# Design review: a minibinder against a Mytilus cell adhesion protein

The starting design was a 94-residue minibinder that lay along the strands of its target, the Mytilus protein called cell adhesion molecule-related/down-regulated by oncogenes, or possibly one domain of it. Every structure and every shift in binding described here came from computer predictions, with nothing measured.

Target sequence: MIKPSVSLANVKTVLEGSSVLTILCNAEGIPVPSVTWEYLEKPSLPHNARQVAHYLVFENVSSIDGGHYVCTAKNSIGIDRKVVQVIVKAINEHPHIAPVIHAPSTIQEKYYTEARITCNVTGDPTPNVAWIHNDNPVQSSGNTLVIHSVTNATTGTYTCIATNDAGSSQANILLKVTYDVPKIVTPPVTSVIMAGHAHNFTCIATGHPEPKIIWTYNMFTKHTTDMPSHHLLKHDSVLTLYSVTTQDSGLLTCTAQNEFGEDHVSVSVIVRSPNPVG

Starting design: GPRTLRFTYKGVETEYDYDKGILRLYATELSIDTLVKILAKVVKKSKKRGYKLTAFEVRMYVYDLKTKKLRRRRALAHVDKDGDLIINFYPEEN

Computed backbone of the complex, before any changes:
Amino acid sequence: MIKPSVSLANVKTVLEGSSVLTILCNAEGIPVPSVTWEYLEKPSLPHNARQVAHYLVFENVSSIDGGHYVCTAKNSIGIDRKVVQVIVKAINEHPHIAPVIHAPSTIQEKYYTEARITCNVTGDPTPNVAWIHNDNPVQSSGNTLVIHSVTNATTGTYTCIATNDAGSSQANILLKVTYDVPKIVTPPVTSVIMAGHAHNFTCIATGHPEPKIIWTYNMFTKHTTDMPSHHLLKHDSVLTLYSVTTQDSGLLTCTAQNEFGEDHVSVSVIVRSPNPVG
Amino acid sequence: GPRTLRFTYKGVETEYDYDKGILRLYATELSIDTLVKILAKVVKKSKKRGYKLTAFEVRMYVYDLKTKKLRRRRALAHVDKDGDLIINFYPEEN
């Protein structure tokens, strides 16, 4: 035979208006213990509370149910008792709050860059957020949609849909894509070079996507686009001519190019003999 | 099968669908006392099968023999960390 042993929570918190709350007095023992529930604050249980087997059951929970409840378990060997405090939390006078979305109507990003679209949402309970683009659901990380590389396929209207049990709301965000055509901001300079010497030419451009620099050359004495035979490309942006001859005089062109356009500039390169006659 | 728990208790036919999280009860009468005992049995039997239930929908189909009408009610049952139940009935349509 085993004397009773009661397991019972110390505190039970419940919302006012809950339809049913049960609290089990878990009583073990041999013989099986009998269980009695008592309300410490008053001689009888609240009118909406009753014992069902080892359970204390409340129907339509109200603020009057708060307080301390004693479970007593008894068999022929002994008695054990435990107390639970019931705390009834009031529901706010407000109903749940339907979602409200705050988002920009338009965002603009450059080709092949990352776009982040955030759907700022209020509501209670906290709304769930879903995203749609071109009538298809799109994956997101919480309230933020990340587009890793903006292209023509990723442009257009994205719809943020916020939902909770009080309602739903949606907002449209237009993603526009842009580019920058190339522009040479540091052109090469018309130069006079002494035969046998070296000279550096620089060409720097802006643009998006980053422009490619292309050097071309037209010698005055030849109808060709060949570079002078002694040249070196240090980087795309720097051309070195060295050990030049008077036959290397010509028109040097820097072209800055991306998929959306180009810019170019041409300058004269004049190679002189170091000791002119006459 | 193993994806469904079925039993009868005090004339109430009980079916729990583990895939959907829906408990269906079929009865001619269903008191709160019987409901509480059934929900407690569902939780206990599910634990023995390796399922720890924390929340599920309850659909109650009660055929009232006096009126010969089927009354449908729904509720959401929550099982807290102590194993105690909180049950919230959905509003009835009048």

The binder's sixth strand paired with the target's Ser19, Val20 and Thr22 through backbone hydrogen bonds. Its first helix covered the neighbouring surface, including the target's Arg50, Val52 and Tyr55. Three binder aspartates, Asp80, Asp82 and Asp84, gathered around the target's Lys12. Each round was compared with the parent sequence, meaning the best design up to that point.

## Round 1: aspartate 33 to glutamine and alanine 40 to arginine

Both changes fell in the binder's first helix, where Asp33 formed a salt bridge with the target's Arg50 and touched Val52, and Ala40 rested against Tyr55. The variant looked like a much worse binder than the parent sequence in the prediction and was dropped.

The model could not place it on the target with confidence. Glutamine removed the charge that complemented Arg50, and arginine may have been too bulky beside Tyr55, but either change or both could have been responsible.

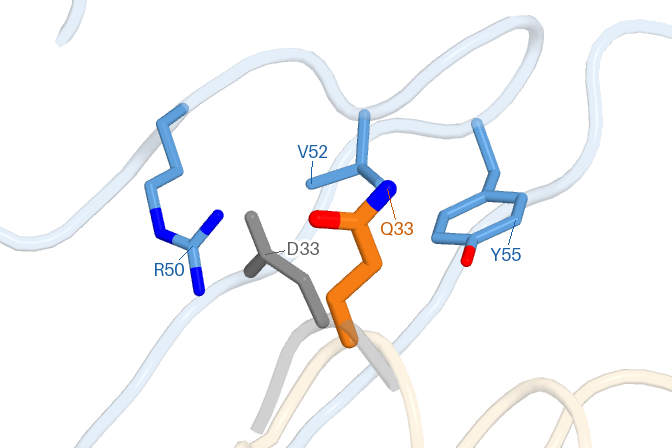
Aspartate 33 to glutamine near the target's Arg50, Val52 and Tyr55, with the old side chain gray, the new one orange and target residues blue. These views use one predicted model apiece and draw its polar contacts as dashes; only those that persist from model to model count as bonds in the text.

## Round 2: leucine 76 to isoleucine and leucine 85 to methionine

The binder's Leu76, in the fifth strand, had no lasting contact with the target, while Leu85, in the sixth, leaned on the target's Thr22 and hydrogen-bonded to it through the backbone. The pair was predicted to enhance affinity, and both changes entered the parent sequence.

Met85 kept those contacts and also reached the target's Tyr55, while Ile76 stayed out of the interface. Elsewhere, the binder's Asp82 stopped touching Ala9, and Asp84 stopped touching Thr22. Flexible methionine may have fitted the surface better, although neither change was tested alone.

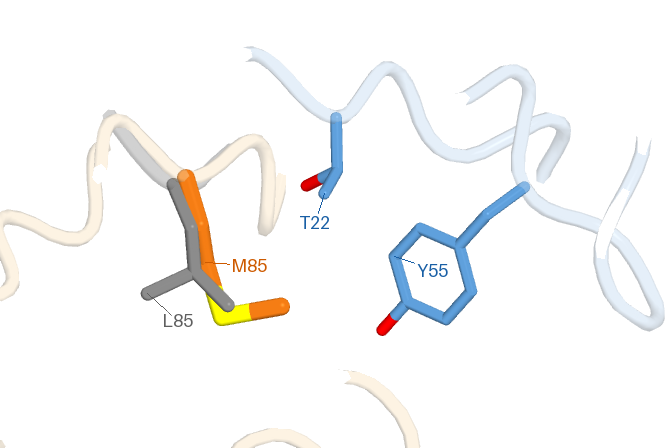
Leucine 85 to methionine beside the target's Thr22 and Tyr55.

## Round 3: lysine 37 to glutamate and isoleucine 87 to valine

The binder's helical Lys37 touched the target's Val52, and Ile87, in the sixth strand, lay against Val20 and paired with its backbone. In the model, the double mutant looked like a wash, so the parent sequence stood.

Glu37 still touched Val52, suggesting that this contact relied on the side chain's carbon stem more than its charge. Val87 kept the Val20 contacts and added a backbone hydrogen bond with the target's Ser19.

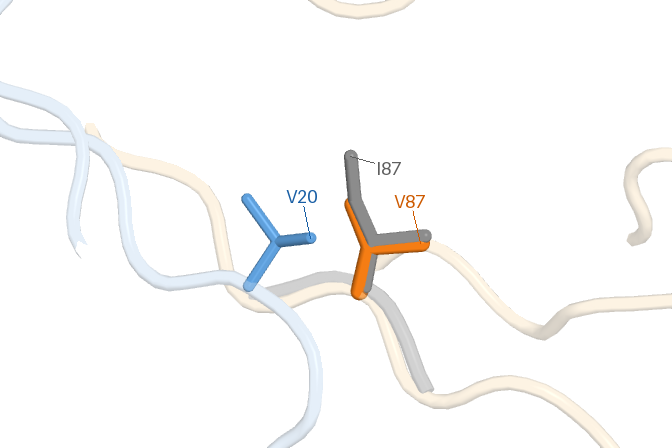
Isoleucine 87 to valine beside the target's Val20.

## Round 4: asparagine 88 to isoleucine

The binder's Asn88, in the sixth strand, hydrogen-bonded to the backbone of the target's Ser19. Introduced there, isoleucine was a large setback for predicted binding and was not kept.

Ile88 only grazed Ser19. Its hydrocarbon side chain could not replace the amide's hydrogen bond, which probably helped secure the strand pairing.

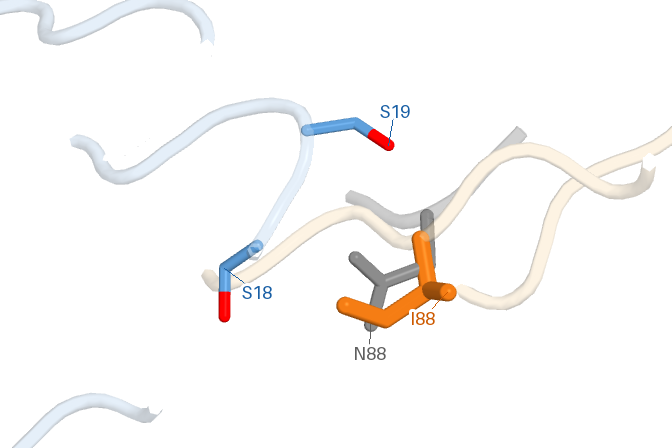
Asparagine 88 to isoleucine near the target's Ser18 and Ser19.

## Round 5: isoleucine 87 to valine

The binder's Ile87, which met the target's Val20 with both side chain and backbone, was now changed alone. This did not appreciably move predicted binding, and isoleucine stayed.

Val87 held on to Val20 and again bonded to the Ser19 backbone. Both amino acids are branched, nonpolar and well suited to strands, which may explain the tolerance.

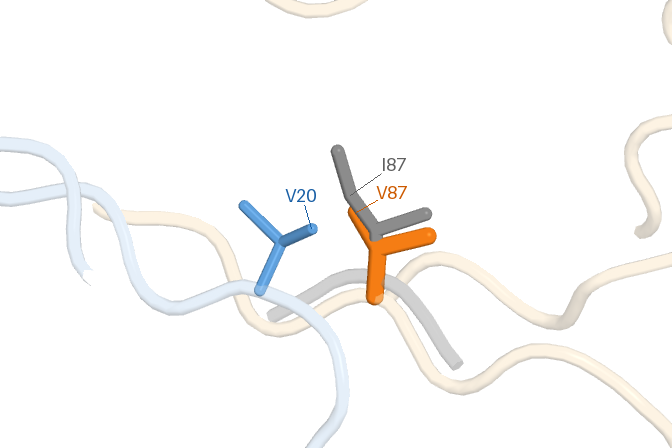
Isoleucine 87 to valine against the target's Val20.

## Round 6: isoleucine 32 to methionine

The binder's Ile32, in the first helix, sat against the target's Val20 and Glu59. With methionine in its place, predicted binding went down, and the change was discarded.

Met32 touched the same residues, but the binder's Met85 lost contact with the target's Tyr55. The longer side chain may have shifted the fit, though the contacts did not establish a cause.

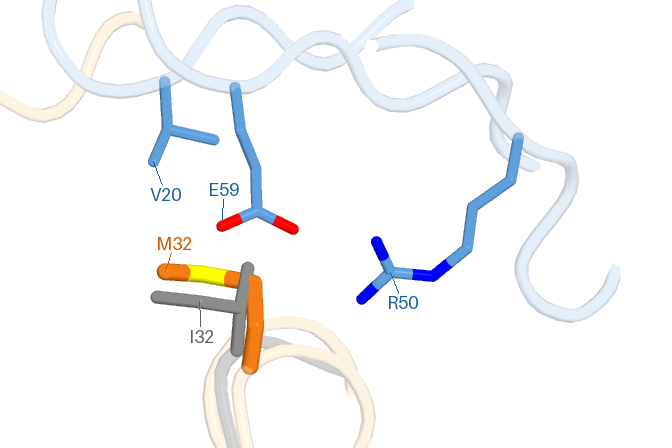
Isoleucine 32 to methionine near the target's Val20, Arg50 and Glu59, with the old binder laid onto the new pose.

## Round 7: aspartate 82 to tyrosine and aspartate 84 to glutamate

The binder's Asp82, in a loop, and Asp84, in the sixth strand, each formed a salt bridge with the target's Lys12. Asp84 also nestled against Lys12 and Ile23 and hydrogen-bonded to the Leu24 backbone. The variant looked like a far weaker binder in the model, and neither change was carried forward.

Tyr82 touched Ala9 and Glu84 still touched Lys12 and Ile23, but both salt bridges and the Leu24 bond were gone. The binder's Ile86 and Asn88 gained contacts with Lys12 and Ser18 respectively, while Met85 lost Tyr55. The broken polar network was a plausible cause, but the blame could not be divided between the changes.

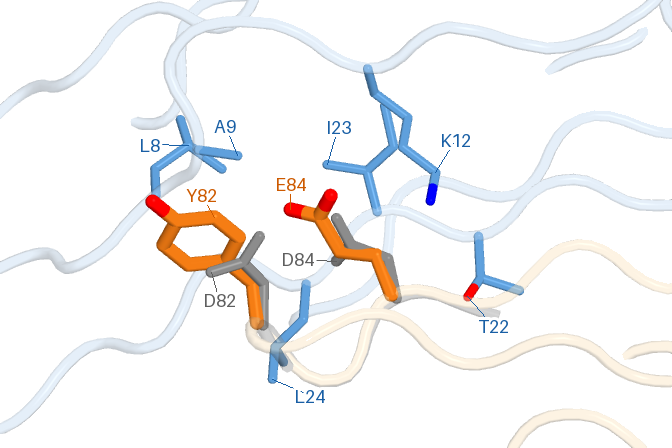
Aspartate 82 to tyrosine and aspartate 84 to glutamate near the target's Ala9, Lys12, Ile23 and Leu24.

## Round 8: asparagine 88 to tyrosine

The binder's Asn88, with its hydrogen bond to the target's Ser19 backbone, was replaced by an aromatic residue. The change was predicted to lower affinity sharply, and asparagine remained.

Tyr88 rested on the target's Ser18 without making the Ser19 bond. Two quite different replacements had now lost that bond and fared badly, suggesting that packing could not substitute for it.

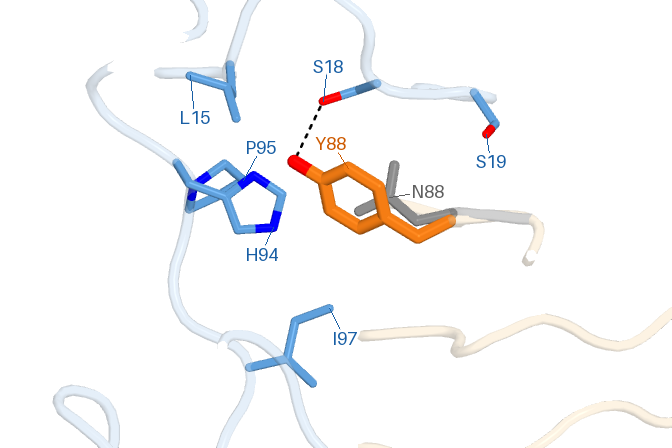
Asparagine 88 to tyrosine near the target's Ser18 and Ser19, with the old binder laid onto the new pose.

## Round 9: aspartate 82 to phenylalanine

The binder's loop residue Asp82, salt-bridged to the target's Lys12, was changed on its own. The mutant looked like an improvement in predicted binding and became the parent sequence.

Phe82 gave up the salt bridge and settled against the target's Leu8 and Ala9. Covering these nonpolar loop residues probably outweighed the loss, since the binder's Asp80 and Asp84 still engaged Lys12. This cast suspicion on Glu84 in round 7, although tyrosine's hydroxyl could also have mattered there.

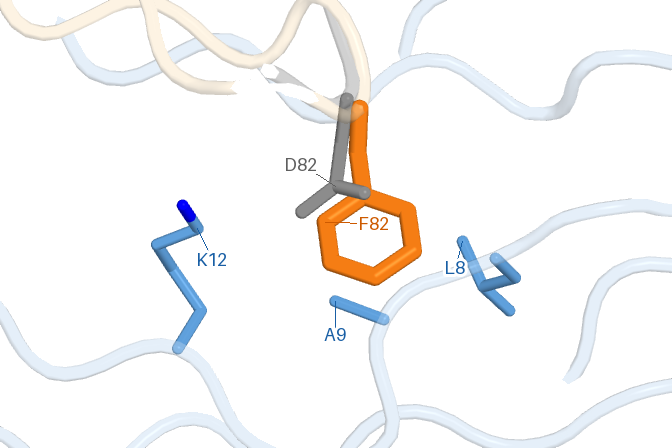
Aspartate 82 to phenylalanine near the target's Leu8, Ala9 and Lys12.

## Round 10: phenylalanine 89 to histidine

The binder's Phe89, in the sixth strand, lay against the target's Ser19 and hydrogen-bonded to it through the backbone. Histidine here was a major setback for modelled binding and was rejected.

His89 kept both contacts and even added a hydrogen bond to Ser19, so the contacts did not explain the result. The larger, less polar ring may have supported the binder's own packing.

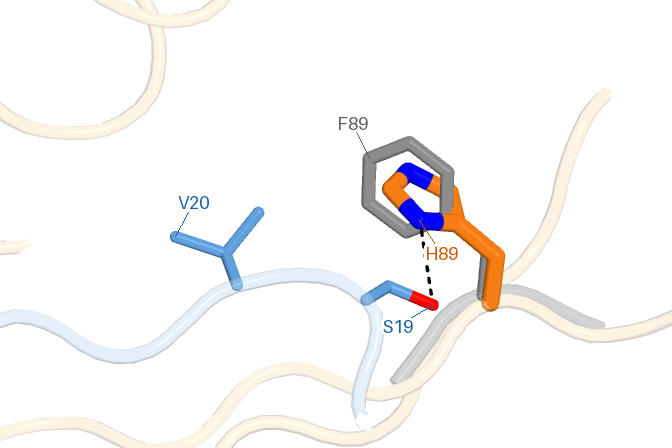
Phenylalanine 89 to histidine near the target's Ser19 and Val20.

## Round 11: alanine 55 to glutamine

The binder's Ala55, in the fourth strand, made no consistent contact with the target. Glutamine left predicted binding about where it was and was not adopted.

Gln55 also stayed clear of the target, which probably explained the lack of effect.

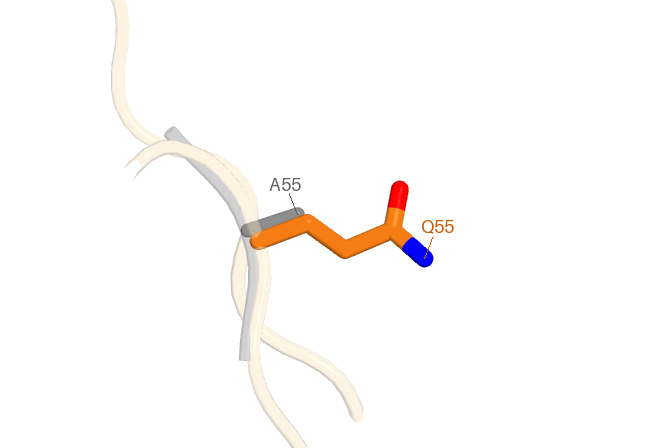
Alanine 55 to glutamine, with no target residue close enough to be drawn.

## Round 12: alanine 55 to glutamine and glycine 83 to leucine

The binder's Ala55 lay outside the interface, while Gly83, in the sixth strand, only brushed the target's Thr22, Leu24 and Tyr55. With both changes made, computed binding stayed put, as did the parent sequence.

Gln55 remained out of contact, and Leu83 leaned on the target's Leu24. There was apparently room for a side chain, but the added nonpolar contact brought no clear gain.

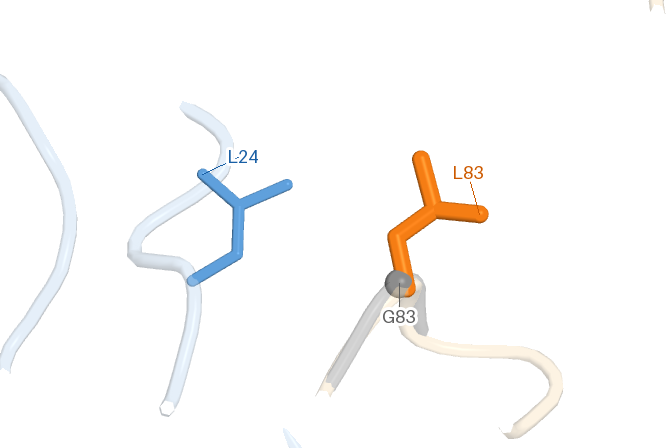
Glycine 83 to leucine beside the target's Leu24.

## Round 13: aspartate 33 to glutamate

The binder's helical Asp33 formed a salt bridge with the target's Arg50 and touched Val52. The glutamate variant looked like a worse binder in the prediction and was set aside.

Glu33 still touched Val52 but lost the salt bridge despite keeping its charge. The extra methylene probably misplaced the carboxylate, and losing this bridge may also have contributed in round 1.

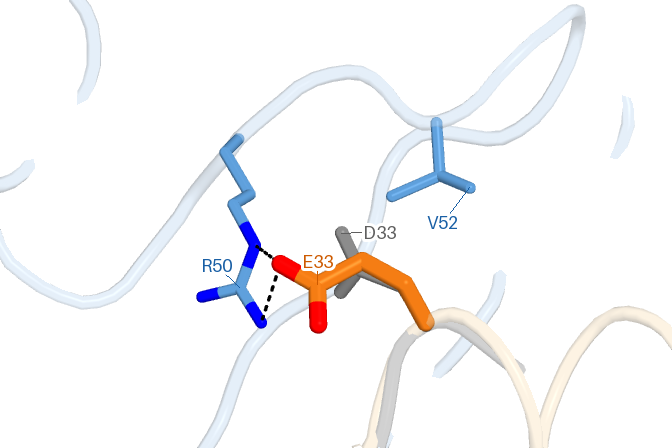
Aspartate 33 to glutamate near the target's Arg50 and Val52.

## Round 14: isoleucine 87 to valine

In the parent sequence carrying Phe82, the binder's Ile87 lay against the target's Val20 and paired with the backbones of both Ser19 and Val20. Valine was predicted to preserve affinity and was not taken up.

Val87 made the same contacts, again suggesting that isoleucine's extra carbon contributed little.

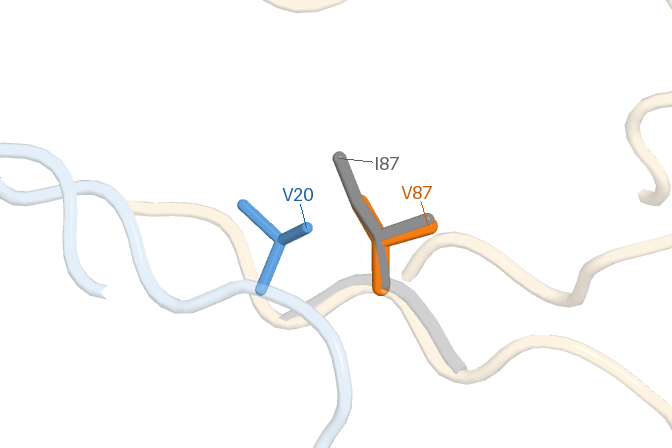
Isoleucine 87 to valine next to the target's Val20.

## Leucine 76 to isoleucine, aspartate 82 to phenylalanine and leucine 85 to methionine

The best design overall came from round 9 and carried these three changes. It was predicted to bind far better than the starting design, with a confidently modelled interface.

Final design: GPRTLRFTYKGVETEYDYDKGILRLYATELSIDTLVKILAKVVKKSKKRGYKLTAFEVRMYVYDLKTKKLRRRRAIAHVDKFGDMIINFYPEEN

In this complex the binder's Met85 no longer reached the target's Tyr55, leaving the reason for the round 2 gain uncertain. The binder's Val36 touched Thr22, Tyr55 and Val57, and Ile86 touched Val14.

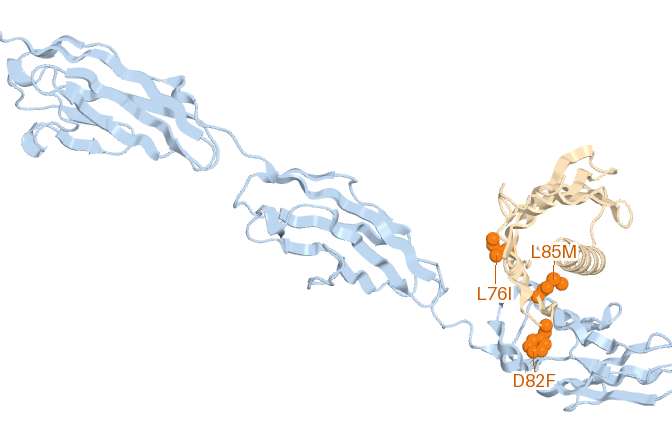
The whole final complex, with the target pale blue, the binder pale orange and the side chains that differ from the start as orange spheres.

## What the target wanted from a binder

The predictions favored a strand paired with the target's Ser19, Val20 and Thr22. Along it, the binder did best with asparagine at 88 bonding to the Ser19 backbone, phenylalanine at 89, and isoleucine or valine at 87. Methionine at 85 was favored together with isoleucine at 76. In the loop, phenylalanine at 82 suited the target's Leu8 and Ala9, with Asp80 and Asp84 retained for Lys12.

On the binder's helix, the predictions favored isoleucine at 32 against the target's Val20 and a short acid, aspartate, at 33 for Arg50. Val36 and Ala40 covered Tyr55. Binder positions 37, 55 and 83 appeared tolerant of the changes tried.

The predictions argued most strongly against isoleucine or tyrosine at 88, histidine at 89, and the pairs Gln33 with Arg40 and Tyr82 with Glu84. Methionine at 32 and glutamate at 33 were also disfavored. Keeping a charge or adding a contact was not enough to predict a gain, and short polar side chains that already reached their partners were generally best left in place, Asp82 being the exception.